Engineer: The target is YkvR, an uncharacterized protein from Bacillus subtilis. Its site combines a helical face with a neighbouring strand and loop, and the binder is an antibody Fv.

Target sequence: MKTLRLNNVTLEMAAYQEESEPKRKIAFTLNVTSETYHDIAVLLYEKTFNVEVPERDLAFRGEMTNYSTSLTNLYEPGAVSEFYIEITEIDKNADS

Starting Fv: VH: QVQLQESGPGLVKPSQTLSLTCSFSGFSLSRSNYQVGWIRQPSGKGLEWLAYINGNDITDYNPSLKSRLTISKDTSKNQVSLKITSVTAADTAVYFCARRDLFDPDYWGQGTLVTVSS VL: DIQMTQSTSSLSASVGDRVTITCRASQRIYKFLAWYQQKPGKAVKLLIYYAYRLESGVPSRFSGSGSGTDYTLTISSLQQEDFATYFCQQFDDYLMTFGQGTKLEIK

Predicted structure:
Amino acid sequence: MKTLRLNNVTLEMAAYQEESEPKRKIAFTLNVTSETYHDIAVLLYEKTFNVEVPERDLAFRGEMTNYSTSLTNLYEPGAVSEFYIEITEIDKNADS
Amino acid sequence: QVQLQESGPGLVKPSQTLSLTCSFSGFSLSRSNYQVGWIRQPSGKGLEWLAYINGNDITDYNPSLKSRLTISKDTSKNQVSLKITSVTAADTAVYFCARRDLFDPDYWGQGTLVTVSS
Amino acid sequence: DIQMTQSTSSLSASVGDRVTITCRASQRIYKFLAWYQQKPGKAVKLLIYYAYRLESGVPSRFSGSGSGTDYTLTISSLQQEDFATYFCQQFDDYLMTFGQGTKLEIK
């Protein structure tokens, strides 16, 4: 799967889509386990990101504009929660 | 500013369906990473979350109550609704609408009391 | 489910006092905990998230701390508007649960 960097944190995406209109946007899925949940949650609290997708030669500053998660008890062995996230390019300081 | 306001029936008879509506302003579900949902507080007891819905109709239900709950939205009206079927006295509570920003309910309504009584 | 316990249901204090309210989780929750203020007939207010981060617009006299299973909310110098009920809430297991609340009353 494609590698994603958010604020220099490297993640492995389970699914990936990109759009260029009307604004640059990526949509992706992370498979989150009890071992990764806390680090991912702390990262998502930043809400804005330097986004890099090296395999696509893509880099931009973006903000999280949509997300969803599945309801899963991550403390059970083998549990996986699926985080769906959209990050949209930030245009200018006046737009946000 | 962000505001949420609950509307409910006040009094519901046992075995009927309880319907609640949340009207909100200051944000939109269609262009945000927010969820809107419901938390209740029975008299003298703690808060219990019920359900959340986001702009893509992804729903999260409290699993202990899921079989009786339906959450829905009307994006054009900035409204989120909850139905609770087959109510009993245990469903008597103050019902709050709340916005969830990522993981945290950051803005809440004032709450509306619903009493289940024959 | 992770149970959140606030062992003190009611606490009396005077304006100017330093007040500490505690919350205990039934298992480790890794600081994924928030504190709320509730006044009758008013919207519930988020004060603290991620155990120690102050929500925008909340006075700096409020602070949060803790780790593992034990968390605290501190009001460094109590003001008249701070008399309210305070709840903790966890989301570490993604199934939000709340403490029963601690009512802070005027002495």

How does the Fv sit on that site?

Analyst: Every structure and shift in binding here is computed, not measured. Numbering is sequential along each chain, without an antibody scheme. Binder residues are marked heavy or light, and unmarked residues are the target's. Heavy Leu102 and heavy Phe103 meet the helical face around Tyr45, light-chain aromatics cover His38, Ala41 and Val42, and CDR-H1 and CDR-H2 lie along the strand around Tyr67.

Engineer: We'll call the best design so far the baseline. What happens in the first round, heavy Ile58Val?

Analyst: It is predicted to boost binding and becomes the baseline. In CDR-H2, the isoleucine rests against Ser68, while the shorter valine only grazes Ser70. That lighter contact doesn't explain the gain.

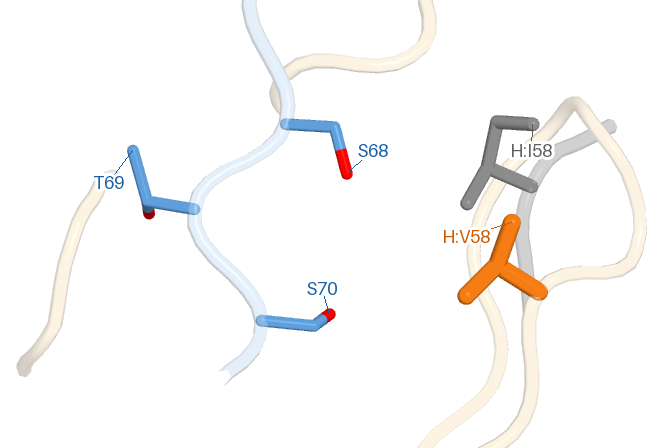
Heavy Ile58Val is shown with the old side chain gray, the new one orange, and target Ser68, Thr69 and Ser70 blue. The close-ups each come from a single predicted structure, whose polar contacts are dashed; some don't hold up in repeat predictions, and the text doesn't count them.

Engineer: What about heavy Leu102Glu, in CDR-H3?

Analyst: That swap is predicted to diminish binding sharply, so leucine stays. It nestles against Leu44, Tyr45 and Tyr67, with its backbone hydrogen-bonded to Thr69. The glutamate variant can't be placed reliably. Burying a charge among these largely nonpolar side chains is probably costly.

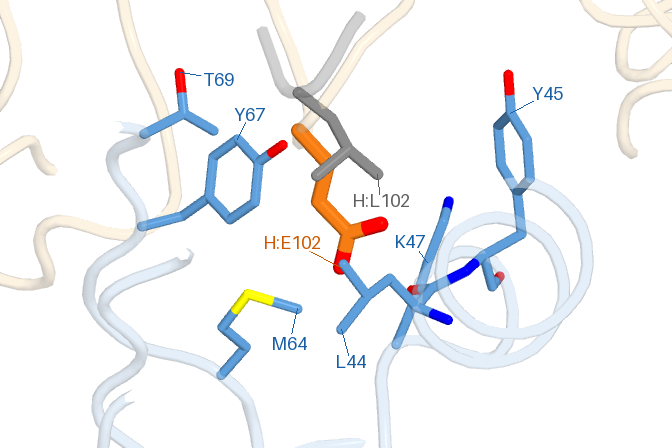
Heavy Leu102Glu is shown with target Leu44, Tyr45, Met64 and Tyr67.

Engineer: And heavy Arg31Thr + Ser32Asn, in CDR-H1?

Analyst: Predicted binding is about the same, and the baseline stands. Both old residues only skim the strand. Threonine also stays marginal, while asparagine touches Ser68 and hydrogen-bonds to Asn66 through its backbone, without evident benefit.

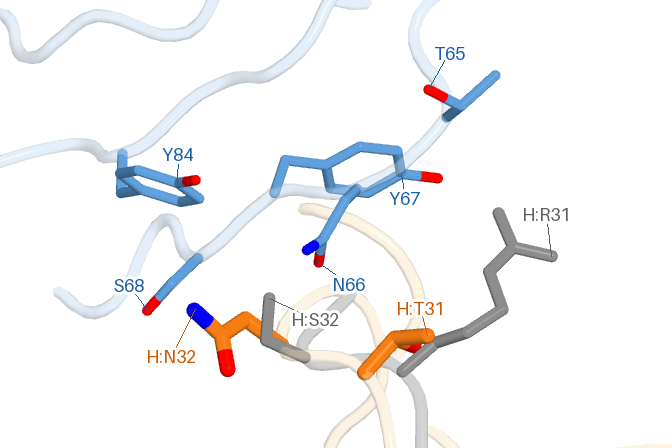
Heavy Arg31Thr + Ser32Asn appears beside target Thr65, Asn66, Tyr67 and Ser68.

Engineer: How does light Gln27Phe + Phe91Ile fare?

Analyst: The pair is predicted to boost binding, and both carry forward. Light position 27, in CDR-L1, gives up a hydrogen bond to Tyr75 and finds no lasting replacement. Light position 91, in CDR-L3, keeps its backbone bond to Tyr37. Elsewhere, light Met96 reaches Leu71 and the backbone of heavy Asn33 bonds to Asn66. The loops may settle better, but neither swap can take sole credit.

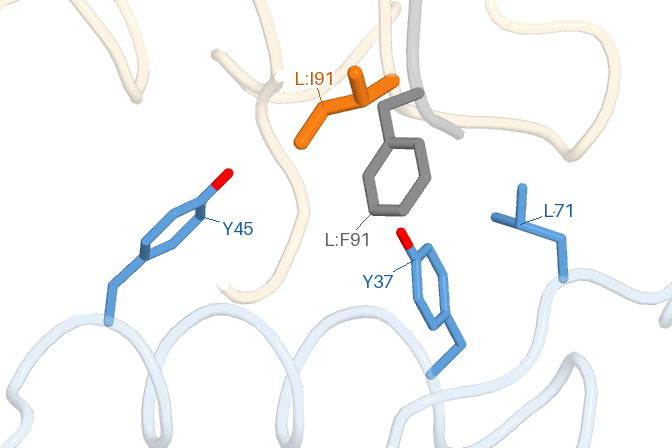
Light Phe91Ile is shown with target Tyr37, Tyr45 and Leu71.

Engineer: What comes of heavy Ser32Asn + light Ile91Val?

Analyst: Binding is expected to stay roughly level, so neither is kept. The serine's hydrogen bonds to Asn66 and the Tyr67 backbone give way to glancing contacts. Valine loses the backbone bond to Tyr37, but neighbouring light Asp92 picks one up, and heavy Asn33 pairs backbones with Thr65. These replacements may offset the losses.

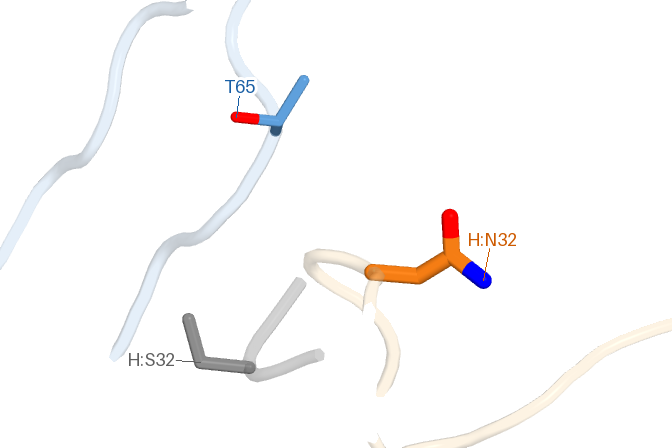
Heavy Ser32Asn is shown near target Thr65, with the old binder overlaid on the new pose.

Engineer: This round is heavy Arg31Thr + Val58Asn. What happens?

Analyst: It is predicted to diminish binding, and the baseline holds. The arginine here hydrogen-bonds to the Thr65 backbone, whereas threonine has no persistent contact. Asparagine turns valine's faint touch on Ser68 into a hydrogen bond, but heavy Asp101 loses its bond to Tyr67. A new polar contact must also displace water, so it may repay little of what is lost.

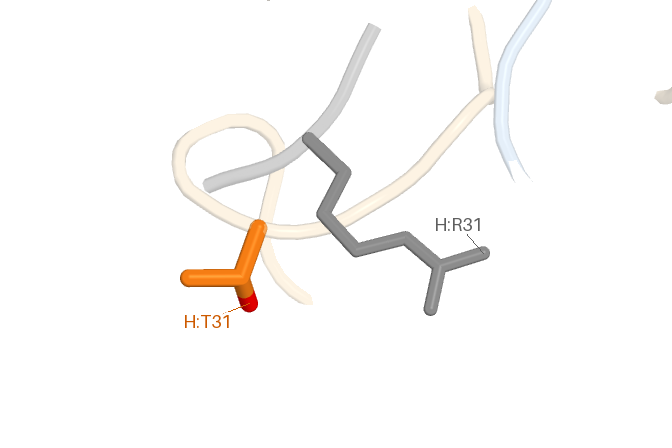
Heavy Arg31Thr is shown with the old binder overlaid on the new pose and no target residue near enough to draw.

Engineer: What about heavy Asn33Gln + Leu102Val?

Analyst: Together they are predicted to boost binding, giving a new baseline. Glutamine trades asparagine's contacts with Asn66 and Tyr67 for one with Met64. Valine keeps Lys47, Met64 and Tyr67 but lacks leucine's reach to Leu44 and Tyr45. Meanwhile, heavy Ser32 and heavy Asn54 gain hydrogen bonds to the strand's backbone. A better fit there may outweigh the lost helix contact, though the swaps' effects can't be separated.

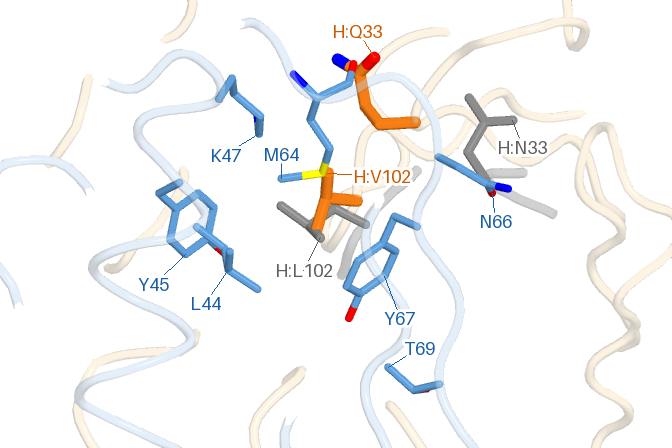
Heavy Asn33Gln + Leu102Val appears with target Leu44, Tyr45, Lys47, Met64, Asn66 and Tyr67.

Engineer: And heavy Gln33Leu + Val102Leu, at the same positions?

Analyst: This is predicted to boost binding further, and both are kept. Where glutamine meets only Met64, heavy Leu33 lies across Lys47 and the strand from Met64 to Tyr67. Heavy Leu102 regains Leu44 and Tyr45. The leucines plausibly fill the nonpolar surface between helix and strand together. Heavy Arg31 also gains a salt bridge to Glu86, and heavy Ser32 now pairs backbones with Tyr67.

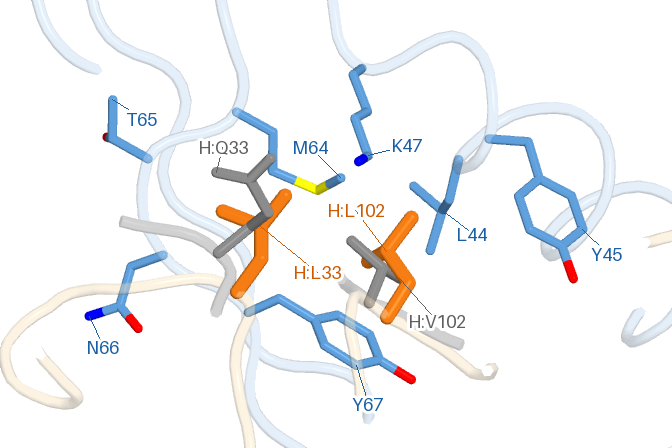
Heavy Gln33Leu + Val102Leu is shown with target Leu44, Tyr45, Lys47 and Met64 through Tyr67.

Engineer: What does heavy Arg31Asn + Asp60Asn do?

Analyst: It leaves predicted binding essentially unchanged, and the baseline stays. Removing the arginine ends the Glu86 salt bridge but also a close approach to positive Lys25, effects that may cancel. In CDR-H2, heavy position 60 exchanges its contacts with Ser70 and Leu71 for a hydrogen bond to the Thr69 backbone.

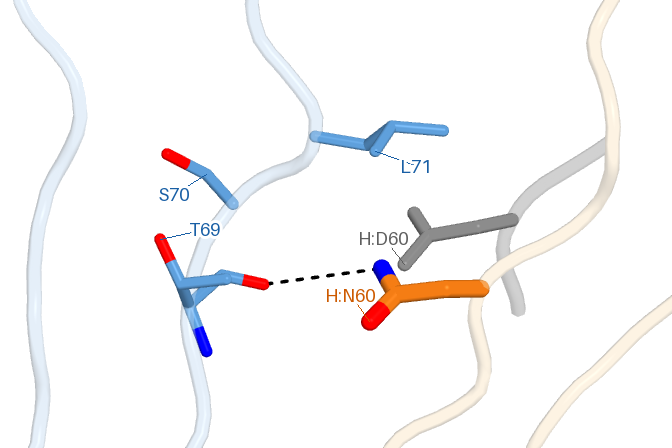
Heavy Asp60Asn is shown beside target Thr69, Ser70 and Leu71.

Engineer: How about heavy Phe103Pro + light Tyr30Asn?

Analyst: These are predicted to diminish binding greatly, so both are dropped. The phenylalanine covers Ala41, Leu44 and Tyr45, and the tyrosine leans on His38. The variant has no trustworthy modelled arrangement. Losing both rings probably uncovers the helix, and proline may distort CDR-H3, but the blame can't be divided.

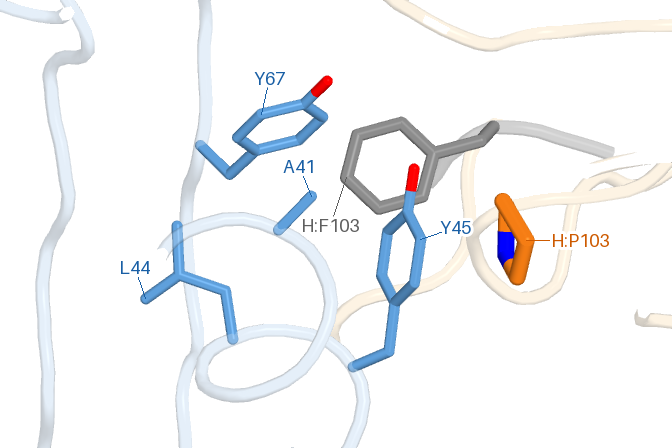
Heavy Phe103Pro appears with target Ala41, Leu44, Tyr45 and Tyr67.

Engineer: What does heavy Arg31Thr + Ser32Asn do on the present baseline?

Analyst: This time it is predicted to diminish binding, and it isn't kept. Threonine forfeits the Glu86 salt bridge, while asparagine preserves the backbone pairing with Tyr67. Heavy Leu33 slips off Lys47, Thr65 and Asn66. The round with heavy Arg31Asn loses the same bridge without a net cost, so disturbing that leucine, absent when this pair was neutral, may matter more.

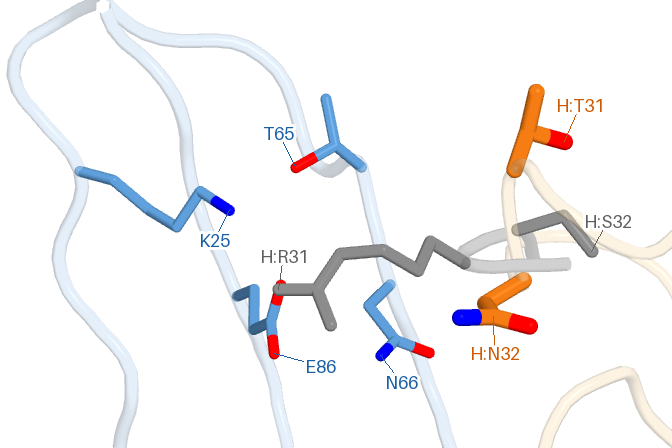
Heavy Arg31Thr + Ser32Asn is shown with target Lys25, Thr65, Asn66 and Glu86.

Engineer: And light Phe32His, in CDR-L1?

Analyst: On its own, it is predicted to diminish binding steeply, so phenylalanine stays. That ring sits against His38, Ala41 and Tyr45. Histidine keeps Ala41 and meets Tyr37 but loses the others, and heavy-chain contacts shift too. This patch seems to prefer the larger, less polar ring.

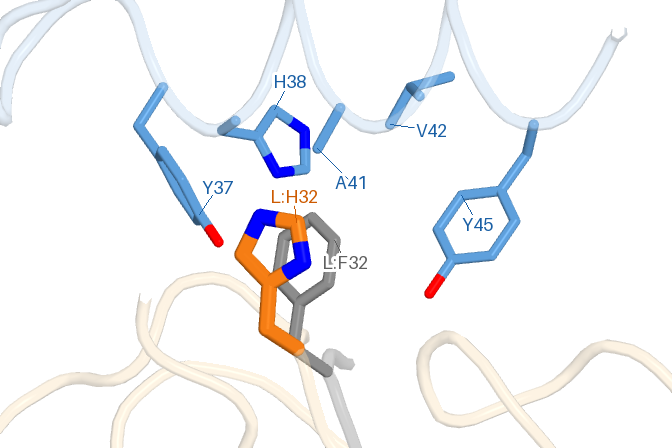
Light Phe32His is shown with target Tyr37, His38, Ala41, Val42 and Tyr45.

Engineer: What is the outcome for heavy Ser32Gln?

Analyst: The swap is predicted to diminish binding severely and is set aside. Glutamine touches and hydrogen-bonds to Asn66, but serine's backbone pairing with Tyr67 disappears, and heavy Leu33 loses Lys47. Asparagine can preserve that pairing, so glutamine's extra length may displace the loop.

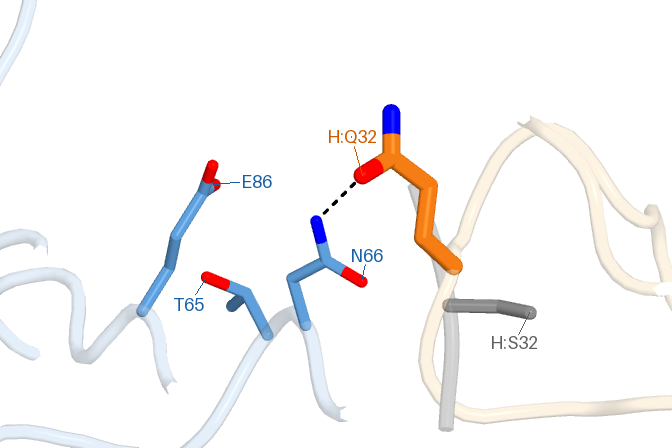
Heavy Ser32Gln appears beside target Thr65, Asn66 and Glu86.

Engineer: How does heavy Asp60Val + Leu102Phe compare?

Analyst: It is predicted to diminish binding by a wide margin, leaving the baseline in place. Valine merely brushes Leu71, losing aspartate's hydrogen bond to that backbone and its contact with Ser70. Phenylalanine meets the same residues as leucine and adds a backbone bond to Tyr67, yet CDR-H1 loses its bonds to Glu86 and Tyr67. The missing polar contact, the added bulk or both could be responsible.

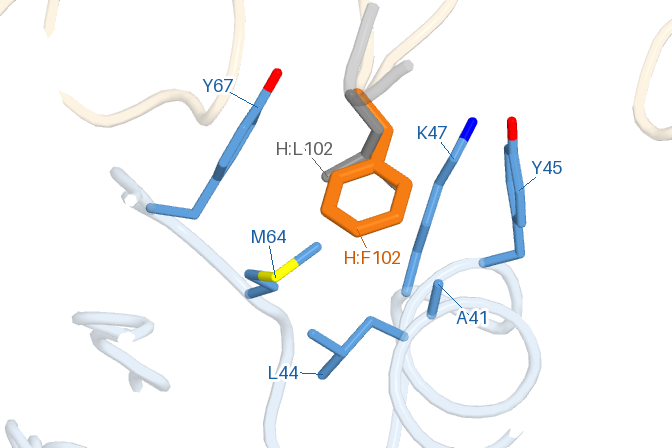
Heavy Leu102Phe is shown with target Leu44, Tyr45, Met64 and Tyr67.

Engineer: What about heavy Leu33Ser + Val58Gln?

Analyst: That combination is predicted to diminish binding drastically, and neither carries forward. Serine hydrogen-bonds along Thr65, Asn66 and Tyr67 but abandons leucine's contacts with Lys47 and Met64. Glutamine bonds to Ser68 in place of valine's contact with Ser70, and the Glu86 salt bridge goes. The added hydrogen bonds apparently can't replace the nonpolar coverage.

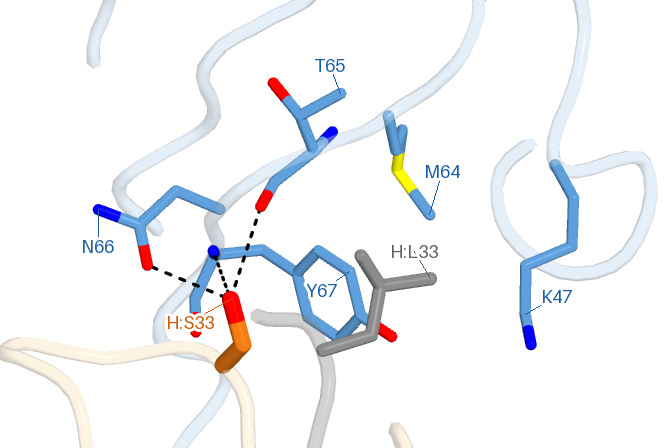
Heavy Leu33Ser is shown with target Lys47 and Met64 through Tyr67.

Engineer: Which variant ranks highest overall?

Analyst: The one with heavy Asn33Leu + Ile58Val and light Gln27Phe + Phe91Ile, with heavy position 102 back at leucine. It is predicted to bind far better than the start, and its interface is modelled with confidence.

Its sequence: VH: QVQLQESGPGLVKPSQTLSLTCSFSGFSLSRSLYQVGWIRQPSGKGLEWLAYINGNDVTDYNPSLKSRLTISKDTSKNQVSLKITSVTAADTAVYFCARRDLFDPDYWGQGTLVTVSS VL: DIQMTQSTSSLSASVGDRVTITCRASFRIYKFLAWYQQKPGKAVKLLIYYAYRLESGVPSRFSGSGSGTDYTLTISSLQQEDFATYFCQQIDDYLMTFGQGTKLEIK

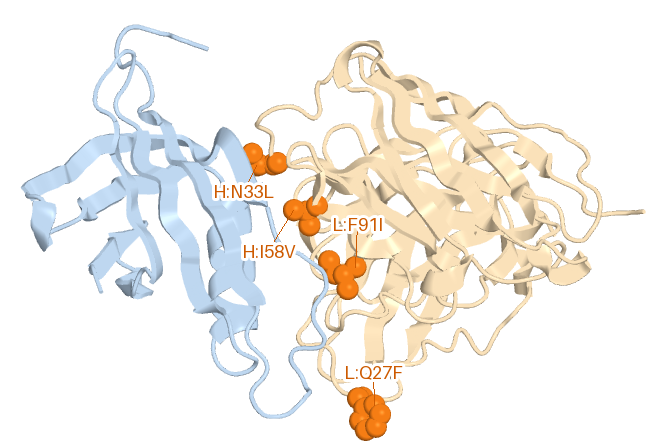
The whole final complex is shown with the target pale blue, the binder pale orange, and side chains that differ from the start as orange spheres.

Engineer: So what does this target want from a binder?

Analyst: The predictions favor nonpolar coverage of the helix and its junction with the strand. That means leucines at heavy 33 and 102 around Met64 and Tyr67, and aromatic rings over His38, Ala41 and Tyr45. The case is clearest for light Phe32, since heavy Phe103 and light Tyr30 change only together.

Along the strand and loop, they favor a small serine at heavy 32 and a compact valine at heavy 58. Polar contacts frame this core: heavy Asp101 with Lys47, heavy Asp104 with Tyr45, and light Asp92 with His38 and Tyr75, though no swap tests them. Heavy 60 may be best kept polar.

They argue against a charge at heavy 102, glutamine at heavy 32, histidine at light 32, and giving up hydrophobic contact just to add hydrogen bonds.